The target is a Halobacterial output domain-containing protein from Haloferacales.

Target sequence: MPDKPSDSLALSEEQKLVTFERHDDALFEDDLLSAFKQADQNLADQDGPMRKFIDFSAVSNLTWENPQLEVRTKVWGYPLRITSDYIIIYSAE

Starting antibody Fv, numbered sequentially along each chain: VH: EVQLQQSGAELVKPGASVKLSCTSSGFIFTRSRMQWVKQRPEEGLEWIGRISPARGNAKYDPKFQGKATITVDTSSNTAYLQLNSLTSEDTALYYCTRRDYYVNIGFQYWGQGTLVTVSA VL: DIQMTQSPASLSASVGETVTITCRASGNVGLNFSWFQQKQGKSPQLLVYSAKKLADGVPSRFSGSGSGTQYSLKINSLQPEDFGTYYCQHDDEPPYTFGGGTKLEIK

Predicted structure:
């Protein structure tokens, strides 16, 4: 288990691949897929579908009106930071 | 093919306001990002702001806060740039440009530019 | 806010030469980075998006590279139609600032 969540999940700005602006008329899953496509990742080589690693409905139902709300997690081994406006993908190493 | 048609050249006096338009042809305007770019004569490109037509929310370079207002009319697929309190420093060519959000291609569609000349 | 420092400001080269234009971001912009070409009297045209991907219709002699804060545009075998001014831009978080431009002149 990581010593601190932020240290293990969002290591540094130098690993940032993509900042993707979320769209209010799109499903979160569609935005997340688009963000990975912008990061030019080979989606066919990934270990299963995105829903294996993140509950889309749970993320969508959060109170995004709070500007301090941030979700940090991993999908396909890539650290993610999700805010009301952005999905930010970092390199997996 | 997406085409961006901008309104005609403007000759205006200092202190006045002007509203420029950019009408987008093509499909699904609300799934795009629109930005406005300023270019003074013989100078580089300067980002003014962008708007998401679906929400109508705009973001600006701090240098243009209070100077510029970006809006959209989704029924006519038109984005607008309003410039207030014009001075000679606002004399420039103003471009609109568009990016569709389901495609990870950058801002690939550019209008022809609208020349604004501020003259006493 | 992220500033884009582009170099050189101007460049003169002969047809057939290979040239490289660079752009440095003051903060990490990752793959949120594009190159544009502007010919005299014309609107800018997208050359490269996502740092490395060529826009439709752009000849393969153009290539983009870089990530993080350091980016380059390389033009192999320079052609007469390549003259003009080149700009970098990031689209990480607003403001989406441009570099100062590189004027490329063909001898």
């Amino acid at each position: 288990m990581p010593d601190k969540p932020s240290d293990s999940l969002a290591l540094s700005e130098e690993q940032k691949l993509v900042t993707f602006e979320r769209h209010d008329d799109a499903l979160f899953e569609d935005d997340l897929l688009s963000a990975f496509k912008q990061a030019d990742q080979n989606l066919a080589d990934q270990d299963g579908p995105m829903r294996k690693f993140i509950d889309f409905s749970a993320v969508s139902n959060l109170t995004w009106e709070n500007p301090q709300l941030e979700v940090r997690t991993k999908v396909w081994g890539y650290p993610l930071r999700i805010t009301s406006d952005y999905i930010i993908i970092y390199s997996a190493e | 093919e997406v085409q961006l048609q901008q309104s005609g050249a403007e000759l205006v006096k200092p202190g006045a306001s002007v509203k420029l338009s950019c009408t987008s042809s093509g499909f699904i305007f609300t799934r795009s990002r629109m930005q406005w770019v300023k270019q003074r004569p013989e100078e580089g490109l300067e980002w003014i702001g962008r708007i998401s037509p679906a929400r109508g929310n705009a973001k600006y370079d701090p240098k243009f806060q209070g100077k510029a207002t970006i809006t959209v009319d989704t029924s006519s697929n038109t984005a607008y740039l309003q410039l207030n309190s014009l001075t000679s420093e606002d004399t420039a060519l103003y471009y609109c440009t568009r990016r569709d959000y389901y495609v990870n291609i950058g801002f690939q569609y550019w209008g022809q530019g609208t020349l604004v000349t501020v003259s006493a | 806010d992220i500033q884009m420092t582009q170099s050189p400001a101007s460049l003169s080269a002969s047809v057939g030469e290979t040239v490289t234009i660079t752009c440095r971001a003051s903060g990490n912009v990752g793959l949120n980075f594009s190159w544009f070409q502007q010919k005299q009297g014309k609107s800018p045209q997208l050359l490269v998006y996502s740092a490395k991907k060529l826009a439709d219709g752009v000849p393969s002699r153009f290539s983009g590279s870089g990530s993080g804060t350091q980016y380059s545009l390389k033009i192999n075998s320079l052609q007469p139609e390549d003259f003009g001014t080149y700009y970098c831009q990031h689209d990480d978080e607003p403001p989406y600032t441009f570099g100062g431009g590189t004027k490329l002149e063909i001898k």

All structures and binding outcomes here were computed, and none was measured.

## Mutant 1

Heavy N104->D + light E93->D reduced predicted binding. Heavy N104 had hydrogen-bonded to the backbone of target K37 and rested against Q38, while light E93 lay against target Y86. The mutant could not be placed reliably, leaving the cause unclear.

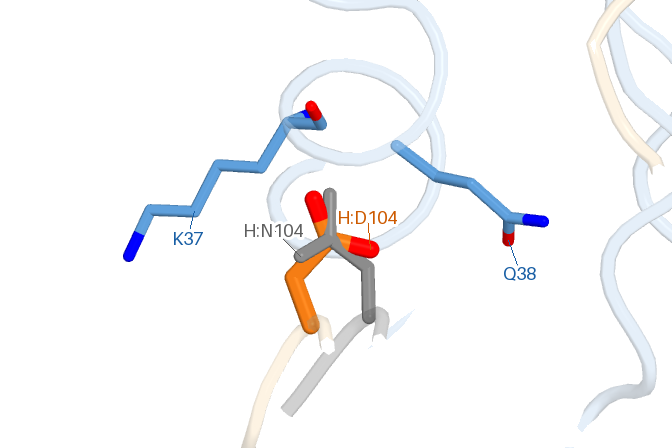
Heavy N104->D near target K37 and Q38, with the old side chain gray, the new one orange and target residues blue. Each close-up shows one of several predicted models, with close polar atoms joined by dashes; the text counts only contacts that most of the models share.

## Mutant 2

With heavy R99->Q + light P94->R, the modelled interaction got stronger. Light P94 in CDR-L3 had only grazed target Y86; arginine hydrogen-bonded to it and formed salt bridges with target E21 and D85. Reaching these acids probably drove the gain, since heavy 99 had little contact before or after. Heavy R55 lost its salt bridge to target D24, but both mutations were carried forward.

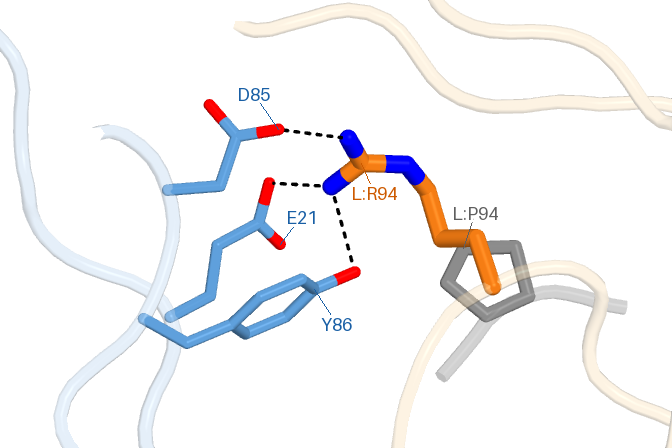
Light P94->R with target E21, D85 and Y86.

## Mutant 3

Light G30->W + light K53->Y was strongly disfavored by the calculation. Light G30 had sat at the edge of target K16 and L17, and light K53 had lightly brushed target D40. Crowding by tryptophan or loss of charge attraction could be responsible, but no dependable pose emerged to tell.

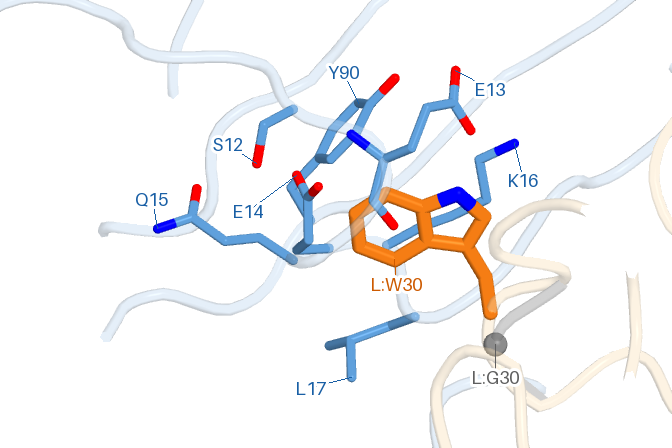
Light G30->W laid onto the earlier design's pose, beside target S12 to L17 and Y90.

## Mutant 4

Heavy R55->S + heavy Y101->K improved predicted binding and became the best design so far. In CDR-H2, serine hydrogen-bonded to target D24, which arginine had merely leaned against. In CDR-H3, lysine kept tyrosine's backbone hydrogen bond and packing with target H23, and replaced its hydrogen bond to D25 with a salt bridge. Either change plausibly suited this acidic loop.

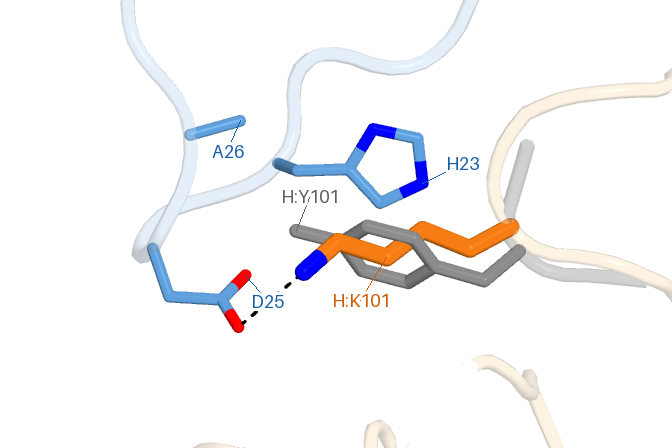
Heavy Y101->K with target H23, D25 and A26.

## Mutant 5

The modelled interaction got weaker with heavy R50->K + light R94->H. Lysine preserved the heavy 50 salt bridge to target E21. Histidine, shorter and mostly uncharged, kept the hydrogen bonds to target Y86 but lost the salt bridges to E21 and D85. That loss seems the likelier cause, even though heavy K59 picked up target D85.

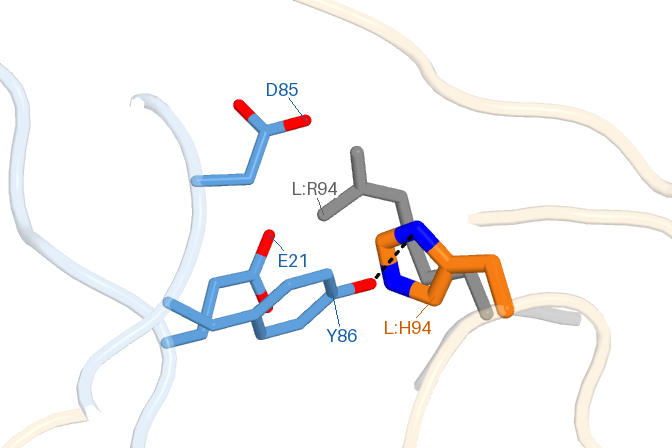
Light R94->H with target E21, D85 and Y86.

## Mutant 6

The calculation favored heavy A54->R + heavy I105->K + light N28->Q, and all three were kept. Heavy R54 reached target D25 with packing and a salt bridge, where alanine had hardly made contact. Light Q28 retained the backbone hydrogen bond to target K16, and its longer side chain also lay along K16 and bonded to its backbone. Heavy 105 had no persistent contact in either form. The gain could not be assigned to any one mutation.

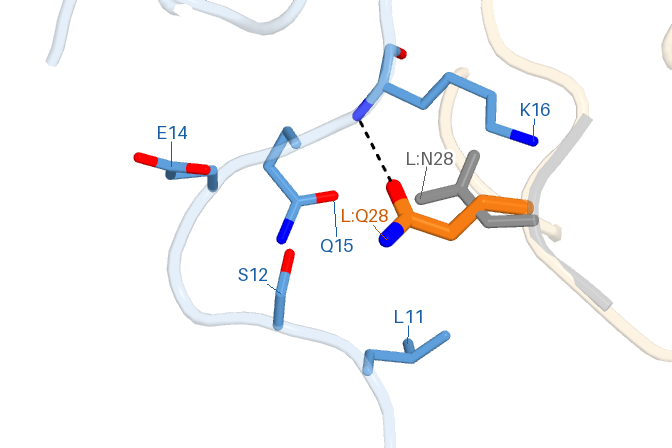
Light N28->Q with target L11, S12, E14, Q15 and K16.

## Mutant 7

Heavy R33->P + light N32->Q + light E93->H was predicted to impair binding severely. Heavy R33 in CDR-H1 had made a salt bridge with target E21 and hydrogen bonds to the E21 and R22 backbone; proline only touched H23. Heavy K101 also lost its salt bridge to target D25, as did light 93 to target R81. Light Q32 kept its bond to the target T19 backbone and added one to Q38, so the lost charge pairs are the stronger suspects.

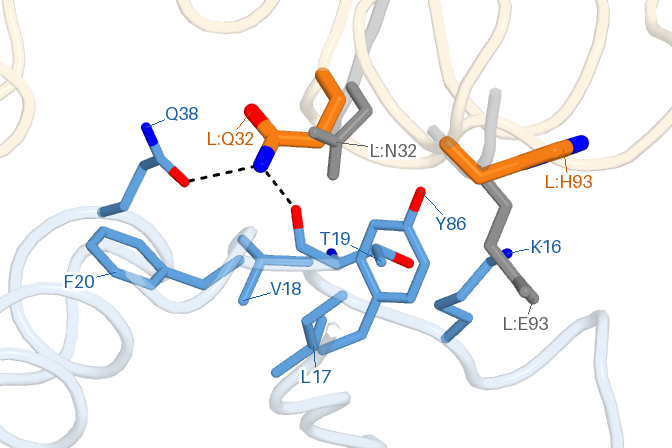
Light N32->Q and light E93->H with target K16 to F20, Q38 and Y86.

## Mutant 8

Predicted binding was reduced by heavy R50->Y + light G30->Q. Tyrosine traded the salt bridge to target E21 for a hydrogen bond and packing. Light Q30 gained bonds to the backbone of target E13 and K16, but light Q28 lost its side-chain hold on K16, suggesting that the glutamines competed. Light R94 also lost a hydrogen bond to target Y86.

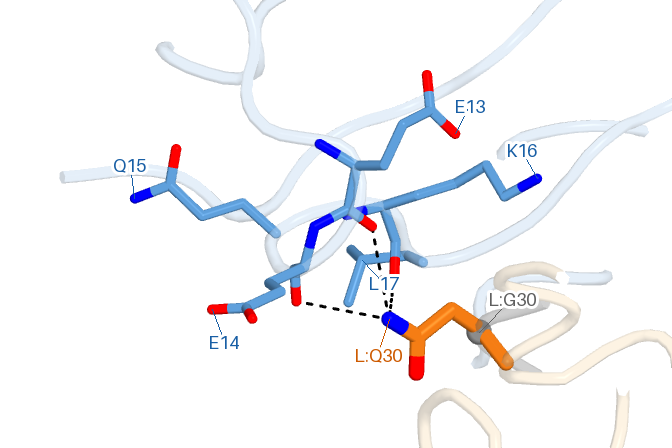
Light G30->Q with target E13 to L17.

## Mutant 9

Heavy K101->I + light E93->Y weakened the modelled interaction. Isoleucine still touched target H23 but lost the backbone hydrogen bond to it and the salt bridge to D25. Tyrosine spread across target T19, Y86 and I88, with a hydrogen bond replacing the salt bridge to R81. The extra packing apparently did not make up for the lost charge pairing.

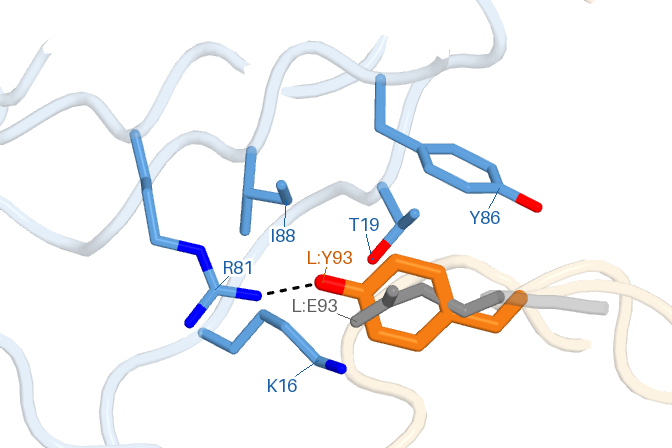
Light E93->Y with target K16, T19, R81, Y86 and I88.

## Mutant 10

Predicted binding fell sharply with heavy R50->T + heavy Y102->V + light R94->S. Heavy T50 no longer reached target E21, and light S94 kept only the backbone bond to target Y86. Heavy 102 lost contacts that had been marginal. Heavy K59 stepped in at target E21 and D85, but seemingly could not replace the arginines, and heavy R33 lost its bonds to the target backbone.

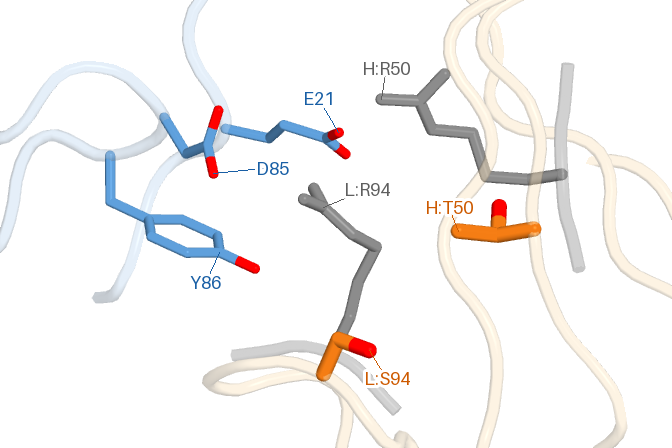
Light R94->S and heavy R50->T with target E21, D85 and Y86.

## Mutant 11

Light N32->L + light E93->Y made the modelled interaction much weaker. Leucine touched target V18 but could not reproduce asparagine's hydrogen bond to the T19 backbone. Tyrosine again covered target T19, Y86 and I88, this time without bonding to R81, and light K53 lost its salt bridge to target D40. The larger drop than in mutant 9 suggests that the target strand needs a polar partner at light 32.

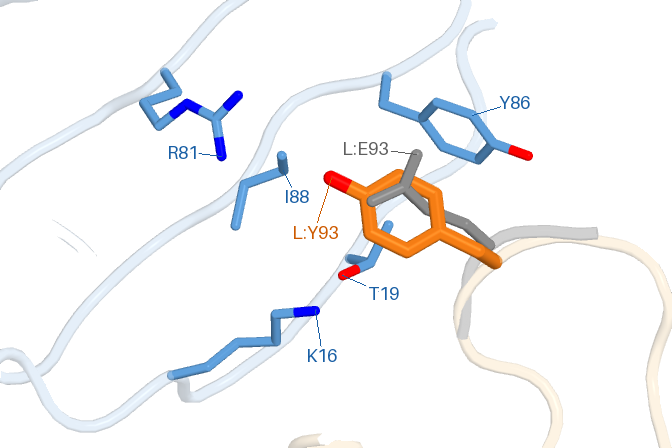
Light E93->Y with target K16, T19, R81, Y86 and I88.

## Mutant 12

Heavy R33->P + heavy N104->S + light Q28->N was disfavored by the calculation. Proline again gave up target E21 and R22, and heavy K101 lost its hold on target H23 and D25, hinting that heavy R33 helps position this loop. Heavy S104 still touched target Q38. Light N28 kept its backbone bond to target K16, but its side chain turned to the E13 backbone.

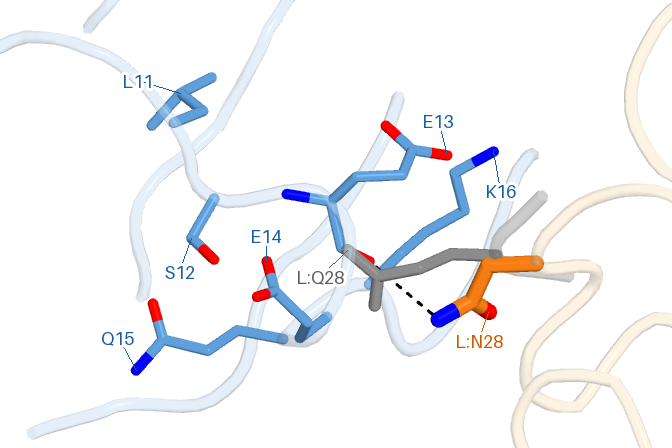
Light Q28->N with target L11 to K16.

## Mutant 13

Heavy R54->A + light Y96->M left predicted binding essentially unchanged, and the best design so far was retained. Alanine gave up the salt bridge to target D25, and methionine lost tyrosine's hydrogen bond to target E21. Both contacts therefore looked dispensable, perhaps because other basic residues already served these acids.

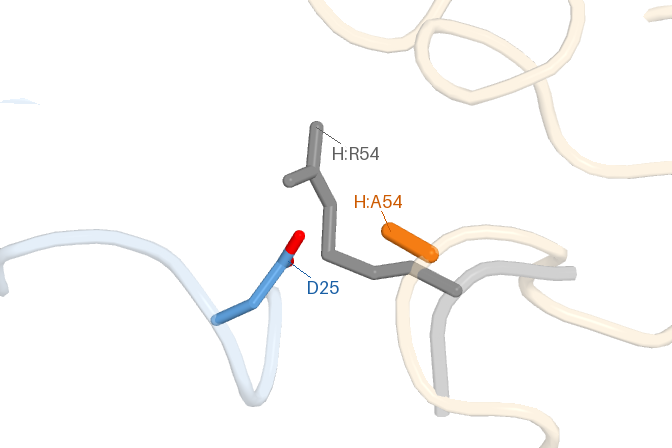
Heavy R54->A with target D25.

## Mutant 14

The calculation heavily disfavored heavy R50->P + heavy R54->E + light Y96->D. These mutations removed a salt-bridge partner of target E21 and put acids at positions that had faced target D25 and E21. Because neutral replacements at heavy 54 and light 96 had been tolerated, charge repulsion is plausible, as is distortion by proline. The pose was too uncertain to check either idea.

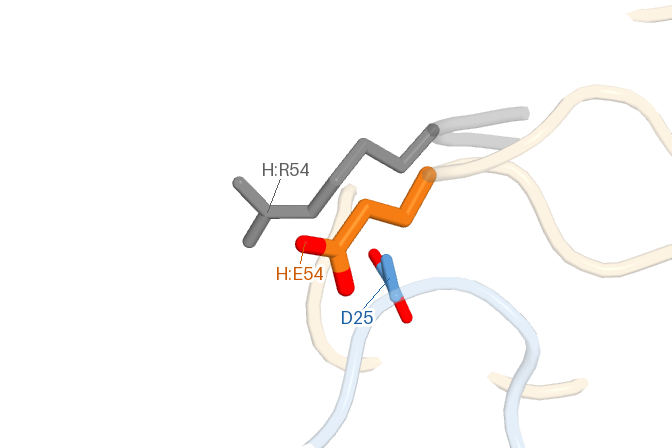
Heavy R54->E laid onto the earlier design's pose, beside target D25.

## Mutant 15

Heavy K101->Y + light Q28->N, both returns to starting residues, was predicted to impair binding. Tyrosine kept the contacts with target H23 but offered D25 a hydrogen bond in place of a salt bridge. Asparagine shifted toward target E13 and E14, holding K16 only through its backbone. This supported the lysine and glutamine as a pair without separating their contributions.

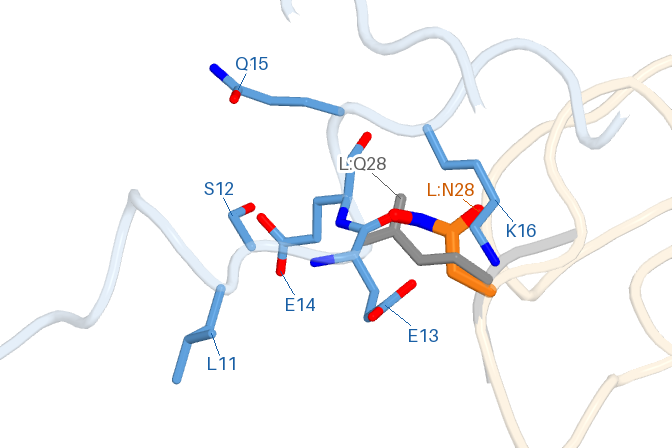
Light Q28->N with target L11 to K16.

## Mutant 16

With heavy R33->Y + light R94->F, predicted binding was greatly reduced. Both rings lay against target E21, but neither could pair with its charge. Heavy Y33 hydrogen-bonded to target H23 in place of the E21 and R22 backbone, and light F94 lost the salt bridge to target D85. Aromatic bulk appeared to be a poor substitute for positive charge here.

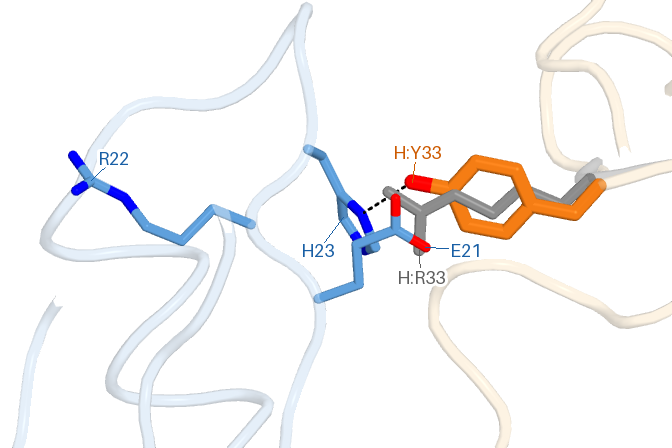
Heavy R33->Y with target E21, R22 and H23.

## What the predictions favor

Mutant 6 was the best design overall, with a confidently modelled interface and far better predicted binding than the start. It carried heavy A54->R + R55->S + R99->Q + Y101->K + I105->K and light N28->Q + P94->R.

Final sequence: VH: EVQLQQSGAELVKPGASVKLSCTSSGFIFTRSRMQWVKQRPEEGLEWIGRISPRSGNAKYDPKFQGKATITVDTSSNTAYLQLNSLTSEDTALYYCTRQDKYVNKGFQYWGQGTLVTVSA VL: DIQMTQSPASLSASVGETVTITCRASGQVGLNFSWFQQKQGKSPQLLVYSAKKLADGVPSRFSGSGSGTQYSLKINSLQPEDFGTYYCQHDDERPYTFGGGTKLEIK

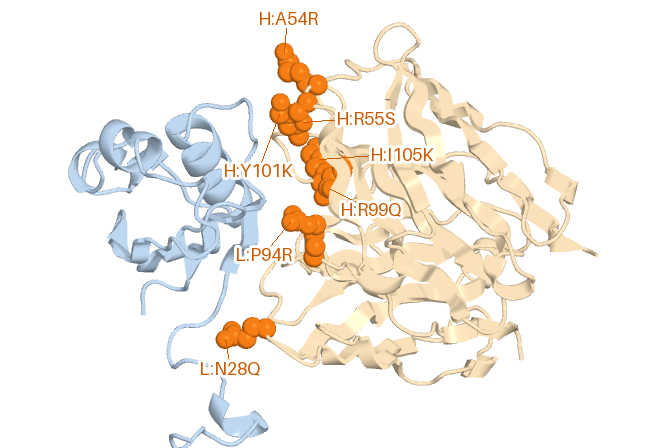
The final complex, with the target pale blue, the binder pale orange and side chains that differ from the start as orange spheres.

Above all, the predictions favor positive charge around target E21, supplied by arginines at heavy 33, heavy 50 and light 94, the last also reaching target D85 and Y86. Every mutant replacing one of these fared worse, although always alongside other mutations. At the target H23 to D25 loop, they favor lysine at heavy 101, accompanied by a small hydrogen-bonding serine at heavy 55. Heavy R54 and light Y96 appear optional.

Along target K16 to T19, the favored pattern is hydrogen bonding to the backbone, through glutamine at light 28, the main chain of light L31 and a side-chain amide at light 32. The modelled interface also pairs light D92 with target K16, light E93 with target R81 and light K53 with target D40, though light D92 was never varied.

The predictions argue against acids facing target E21 or D25, larger residues at light 30, and trading salt bridges or backbone hydrogen bonds for aromatic or hydrophobic packing.